# Side-chain swaps in a minibinder against a GNAT domain protein

Our target is an acetyltransferase (GNAT) domain-containing protein from Lachnospiraceae.

Target sequence: MDEHEVYAELAMDLRNDSPIKVPYTPQEGITFGLFKGNIETVKEAVAKVDEHWLPYFNENSEVFCGFDGDKIVSFCNVGNWGVHDGVSVGGPGCVGTIPEYRERGIGLEMVRLATELLKERGVEVSWIHFTHIKEWYMKLGYETVLVWNKYGIIEEKQ

Starting binder: VRFYIKVAHLSIAYQIVERHERAPEAVDLEKTEALVRGLKKYLGRDPEGQSYIRQLEDILAAA

Computed backbone of the complex, before any changes:
């Protein structure tokens, strides 16, 4: 009997003036921002989380990070998912926090700030594709739109 | 077709096509097949949907 991996698709409507909030404070001393420098430095952190994501971090990637001093401890791509029916869509992709820095509020704060960046840029919907951890993103106000597996959609928002 | 269902399928299609252009070996073929089924079901008569179905089927055939 096969159990198939299940994924959620989440969206947040950014067309409002409501600030994005987190339920807890990140570890003190962590700074956040767009990465500037050699992408290989980002790849070192990515490899500690999921080596399958390495191809998605390259010279053309825009990466938002959490930093402990000079050390990258959390990361995501700032994704552009196109314009659909006149609505611009983006979102954080390949979101990760290195193991030693997990459960300290860092990853969720990084995603909050990356989403605020997209909002400041005029992105109208922020989208999280293919997640196993939908409840984590929902803490920021992302809403589940659909749930699916390799055979198709198994749950849709009504 | 509801906006969010349409956007989910089209934005994922956009992402797969872009990723295939940059790193074809990293494209998840099972997820691509599932997306094509969804596009056919919900957007089979939508011109943007039809265009992505064609592009994604080309990706699958070349794999």
């Amino acid at each position: 009997m096969d159990e198939h991996e299940v994924y959620a698709e989440l969206a947040m409507d950014l067309r409002n003036d409501s600030p994005i909030k987190v339920p807890y404070t990140p570890q003190e001393g962590i700074t956040f921002g767009l990465f500037k420098g050699n992408i290989e430095t980002v790849k070192e952190a990515v490899a500690k989380v999921d080596e399958h994501w390495l191809p998605y971090f390259n010279e053309n990637s825009e990466v938002f990070c959490g930093f402990d001093g000079d050390k990258i401890v959390s990361f995501c791509n700032v994704g552009n998912w196109g314009v659909h029916d006149g609505v611009s869509v983006g979102g954080p992709g390949c979101v990760g926090t290195i193991p030693e820095y997990r459960e300290r509020g860092i990853g969720l704060e990084m995603v909050r700030l990356a989403t605020e960046l997209l909002k400041e840029r005029g992105v109208e919907v922020s989208w999280i594709h293919f997640t196993h951890i939908k409840e984590w993103y929902m803490k920021l106000g992302y809403e589940t739109v659909l749930v699916w597996n390799k055979y198709g959609i198994i749950e849709e928002k009504q | 077709v509801r906006f969010y269902i349409k956007v989910a399928h089209l934005s994922i299609a956009y992402q797969i096509v872009e990723r295939h252009e940059r790193a074809p070996e990293a494209v998840d073929l099972e997820k691509t097949e599932a997306l094509v089924r969804g596009l056919k079901k919900y957007l089979g008569r939508d011109p943007e949907g039809q265009s992505y179905i064609r592009q994604l089927e080309d990706i699958l055939a070349a794999a």

Every structure and binding effect we discuss is computed, not measured.

## Step 1: p.Leu10Tyr

We begin in the binder's first helix, where Leu10 rests against target His84. If p.Leu10Tyr is introduced, predicted binding stays about the same. Tyrosine meets the same histidine, so its ring apparently adds little. The parent sequence, our best design so far, is unchanged.

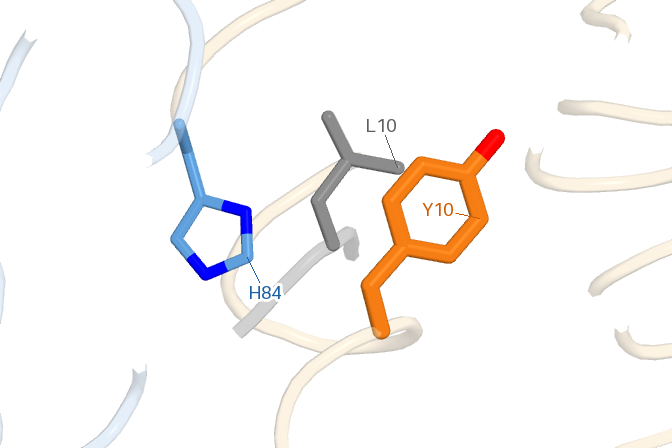
Here is p.Leu10Tyr by target His84, with the old side chain gray, the new one orange and target residues blue. Each close-up shows one of several predicted models, with close polar atoms joined by dashes; only those that persist from model to model count as bonds in the text.

## Step 2: p.Ala8Glu and p.Arg37Glu

Binder Ala8 touches target Trp127, while Arg37, in the second helix, hydrogen-bonds to the target backbone at Lys150 and Tyr151. With both swapped to glutamate, the binder is predicted to hold about as firmly. The pose shifts, Glu37 loses steady contact, and Glu8 reaches target Leu146, Trp148 and the like-charged Glu9. Gains and losses may cancel; we keep neither swap.

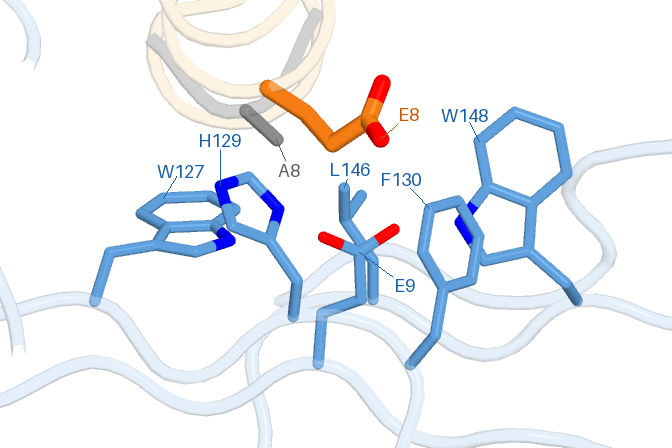
We see p.Ala8Glu among target Glu9, Trp127, Leu146 and Trp148.

## Step 3: p.Ile12Ser

Ile12, in the binder's first helix, lies against target His129, Phe130 and Trp148. Carrying p.Ile12Ser, the binder is expected to perform much like the parent sequence, which stands. Serine still touches Phe130 and hydrogen-bonds to His129, perhaps repaying the lost nonpolar surface.

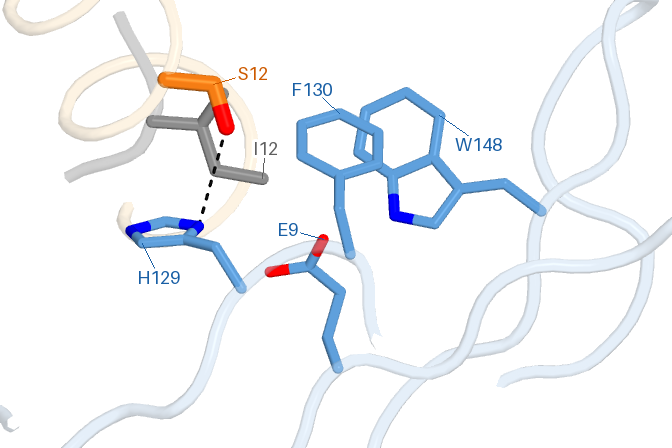
This is p.Ile12Ser beside target His129, Phe130 and Trp148.

## Step 4: p.Ala8His and p.Tyr14Gln

Along that helix, Ala8 touches target Trp127, and Tyr14 covers target Trp81 and Gly82. Once p.Ala8His and p.Tyr14Gln are introduced, the modelled interaction strengthens. His8 spans target Glu9, Leu146 and Trp148, while Gln14 only grazes target Asn80. Histidine may fill space that alanine leaves empty, but this step cannot separate the swaps. Both go forward.

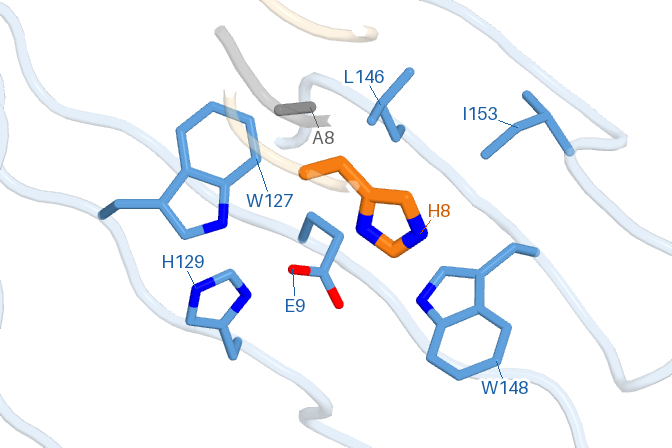
Target Glu9, Leu146 and Trp148 appear around p.Ala8His.

## Step 5: p.Val7Arg

Next door, binder Val7 nestles among target His84, Val89 and Trp127. The predicted effect of p.Val7Arg on binding is severely detrimental. No reliable pose emerges, so we can only infer that a long, charged side chain suits this largely nonpolar spot poorly. Valine stays.

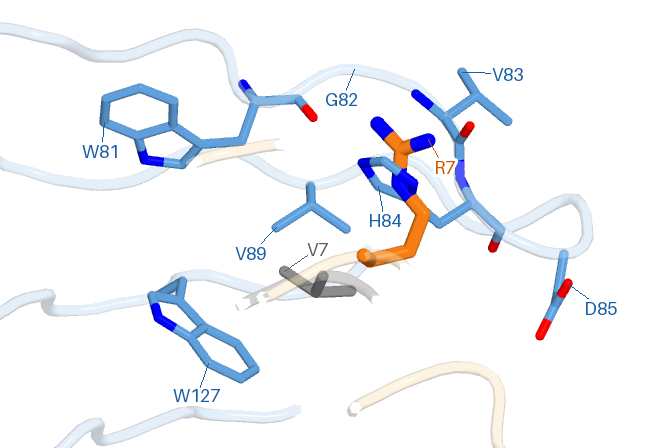
The p.Val7Arg variant is laid onto the parent's pose, near target His84, Val89 and Trp127.

## Step 6: p.Ala34Ile

On the binder's second helix, Ala34 contacts target Lys150. If we introduce p.Ala34Ile, predicted binding improves. Isoleucine keeps that contact and reaches target Met1, plausibly burying more nonpolar surface. It joins the parent sequence.

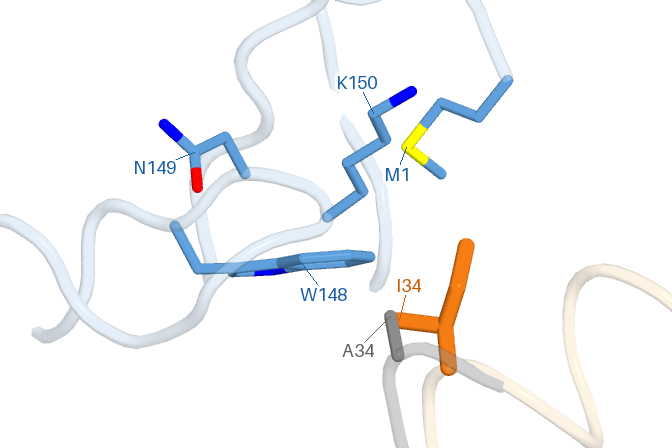
Here is p.Ala34Ile with target Met1, Trp148 and Lys150.

## Step 7: p.Glu30Asp

One turn away, binder Glu30 leans on target Met1 and hydrogen-bonds to its backbone. With p.Glu30Asp, the binder's computed grip is about as firm. The shorter aspartate scarcely reaches Met1, suggesting that this bond matters little. We keep glutamate.

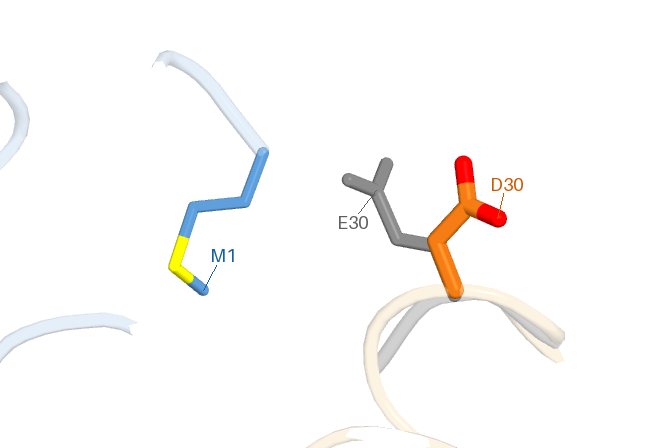
We see p.Glu30Asp next to target Met1.

## Step 8: p.Gln15Val

Back on the first helix, Gln15 sits against target Trp81. Carrying p.Gln15Val, the binder is predicted to be much like the parent sequence, so we move on without it. Valine also meets Trp81, and contact with that ring may be enough.

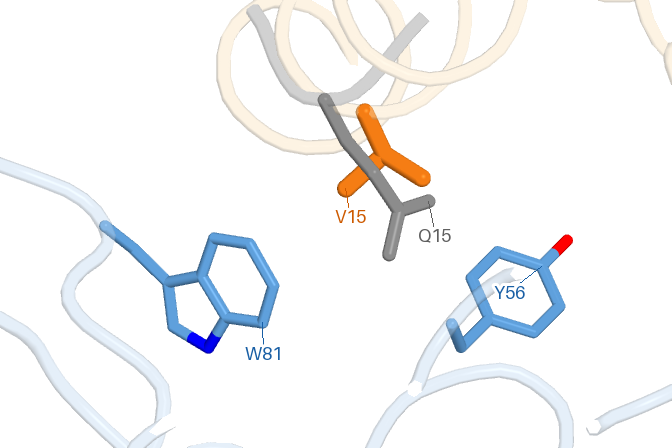
This is p.Gln15Val near target Tyr56 and Trp81.

## Step 9: p.His8Gln

Binder His8 now hydrogen-bonds to target Glu9 and touches target Leu146 and Trp148. Once p.His8Gln is introduced, the modelled interaction weakens. Glutamine keeps those neighbours but loses the hydrogen bond. Histidine stays, its flat ring probably combining a good fit with a well-placed donor.

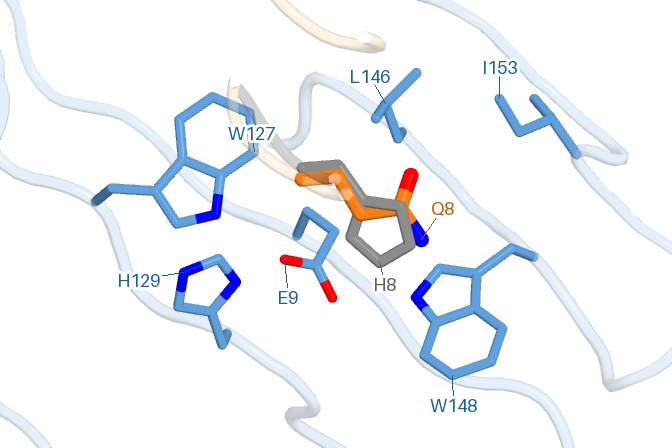
Target Glu9, Leu146 and Trp148 surround p.His8Gln.

## Step 10: p.His8Asp and p.Arg37Glu

Binder His8 hydrogen-bonds to target Glu9, and binder Arg37 to the backbone of target Lys150. The predicted effect of p.His8Asp with p.Arg37Glu is strongly detrimental. Asp8 puts negative charge beside Glu9, and Glu37 has no lasting partner. A similar acidic pair is neutral in step 2, where there is no histidine to lose, so losing His8 may matter more than repulsion alone. Neither swap is kept.

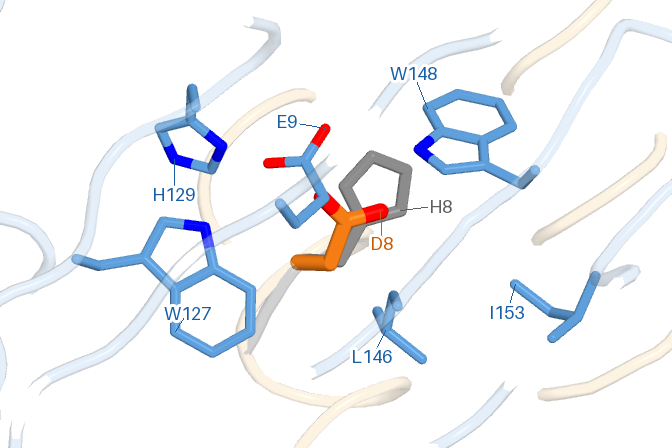
Here is p.His8Asp among target Glu9, Trp127 and Leu146.

## Step 11: p.Val7Tyr

We return to binder Val7, between target His84, Val89 and Trp127. If p.Val7Tyr is introduced, predicted binding weakens sharply. Tyrosine keeps those contacts and even hydrogen-bonds to target His129, but binder His8 loses its bond to target Glu9. Taken with arginine, this suggests that bulk here disturbs the fit. Again, valine stays.

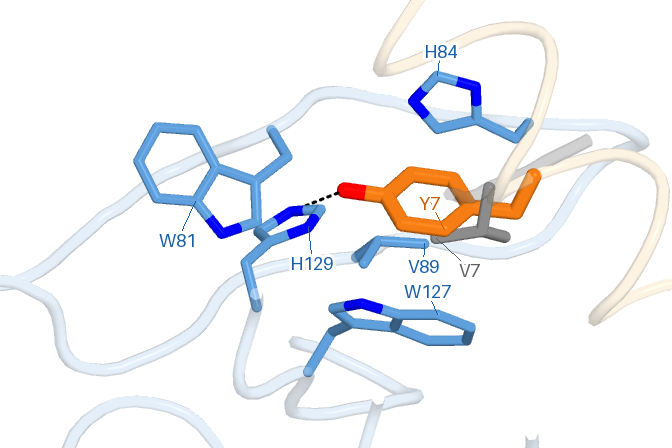
We see p.Val7Tyr with target His84, Val89, Trp127 and His129.

## Step 12: p.Tyr42Phe

Tyr42, on the binder's second helix, touches target Ile153 and hydrogen-bonds to its backbone. With p.Tyr42Phe, the binder is expected to hold about as firmly. Phenylalanine lacks the hydroxyl and only brushes Ile153, so that bond looks dispensable, though new contacts elsewhere may compensate. The parent sequence stands.

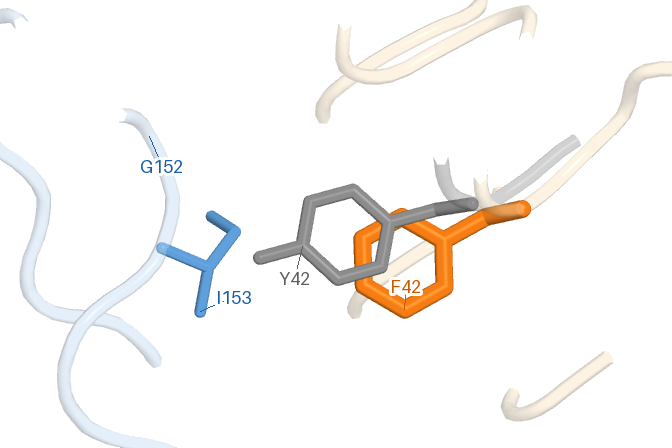
This is p.Tyr42Phe beside target Gly152 and Ile153.

## Step 13: p.Arg19Leu

Late in the first helix, Arg19 lies across target Pro55 and Tyr56, hydrogen-bonding to the proline's backbone. Carrying p.Arg19Leu, the design is predicted to be a stronger binder than the parent sequence. Leucine gives up the bond but meets both rings, which may prefer a nonpolar partner. New hydrogen bonds from binder Gln15 to target His129 and binder Lys31 to target Tyr7 could also help. We carry leucine forward.

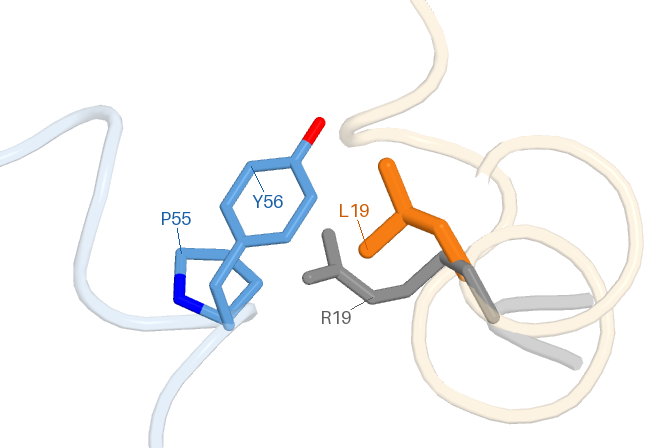
Target Pro55 and Tyr56 appear alongside p.Arg19Leu.

## Step 14: p.Arg2Ser

In the binder's opening loop, Arg2 forms a salt bridge with target Glu156. Once p.Arg2Ser is introduced, the modelled interaction persists at about the same strength. Serine hydrogen-bonds to that glutamate, apparently an adequate substitute. We retain arginine.

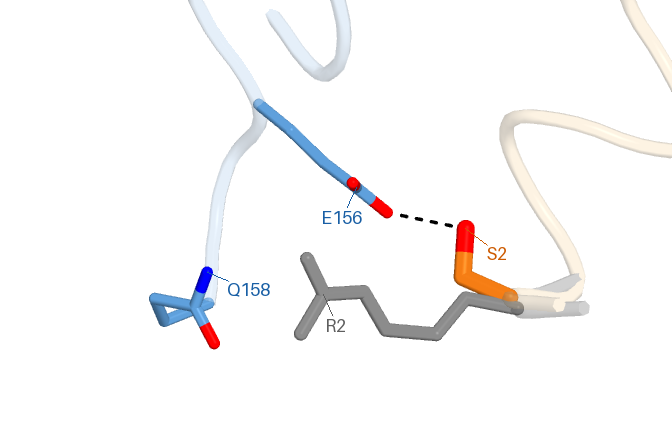
Here is p.Arg2Ser near target Glu156 and Gln158.

## Step 15: p.Leu35Ile

Leu35, in the binder's second helix, now makes no consistent contact with the target. The predicted effect of p.Leu35Ile is neutral. Isoleucine makes none either, which probably explains the indifference. Leucine remains.

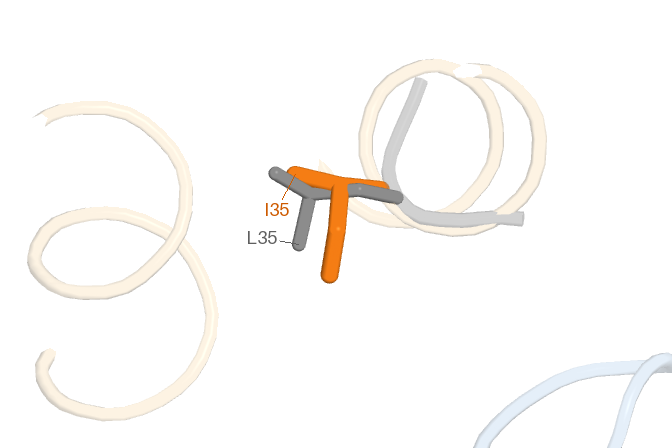
We see p.Leu35Ile, with no target residue close enough to draw.

## Step 16: p.Ile12Glu and p.Ala23Tyr

Binder Ile12 contacts target His129 and Phe130, while Ala23, in the loop after the first helix, skims target Pro55. If p.Ile12Glu and p.Ala23Tyr are introduced, predicted binding hardly changes. Tyr23 settles against target Pro55 and Asn58, while Glu12 leaves Phe130 and sits near the like-charged target Glu9. One swap may offset the other; neither goes forward.

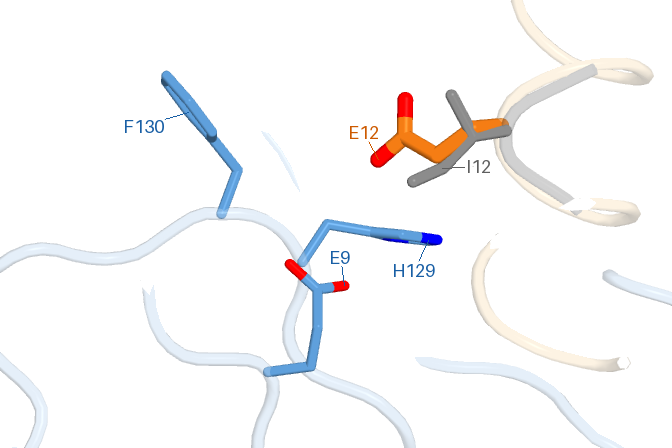
This is p.Ile12Glu with target Glu9, His129 and Phe130.

## Step 17: p.Leu10Lys and p.Arg22Lys

Binder Leu10 touches target His84; Arg22, ending the same helix, contacts target Asn58 and hydrogen-bonds to the backbone of target Pro55. With both swapped to lysine, the binder is predicted to hold about as firmly. Lys10 still meets His84, probably through its hydrocarbon stem, while Lys22 only just reaches target Asn58 and Asn60. Both positions seem tolerant, and the parent sequence stands.

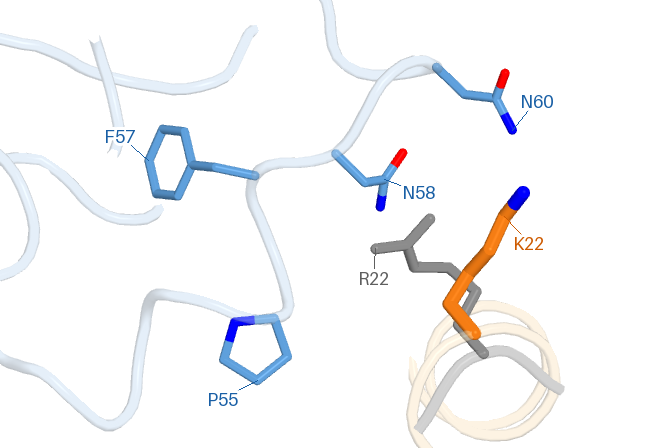
Target Pro55, Asn58 and Asn60 appear around p.Arg22Lys.

## The design with p.Ala8His, p.Tyr14Gln, p.Arg19Leu and p.Ala34Ile

Our best design overall carries these four swaps. It has a confidently modelled interface and is predicted to bind far better than the start.

Final binder: VRFYIKVHHLSIAQQIVELHERAPEAVDLEKTEILVRGLKKYLGRDPEGQSYIRQLEDILAAA

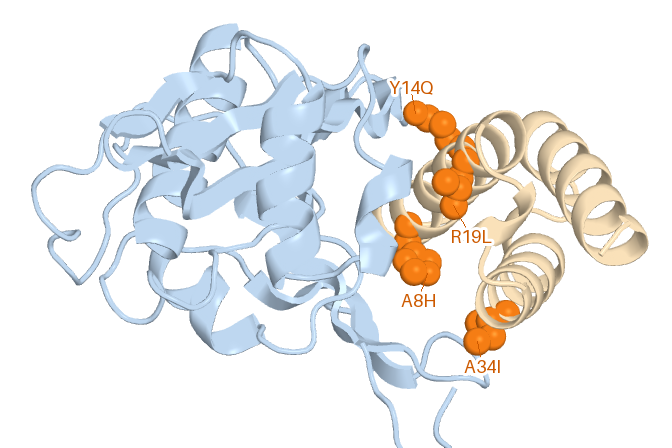
The whole complex shows the target in pale blue, the binder in pale orange and the changed side chains as orange spheres.

So what does this target want? The predictions favor a compact, nonpolar valine at binder position 7, against target His84, Val89 and Trp127. At position 8 they favor histidine, bonding to target Glu9 while lying against Leu146 and Trp148. They also favor nonpolar side chains farther along: leucine at 19, by target Pro55 and Tyr56, and isoleucine at 34, by target Trp148 and Lys150. Binder Gln14 is never tested alone, and positions 2, 10, 12, 15, 30, 35 and 42 tolerate the single swaps tried. Above all, the predictions argue against large side chains at position 7, and against trading the histidine at position 8 for glutamine or, probably, an acid.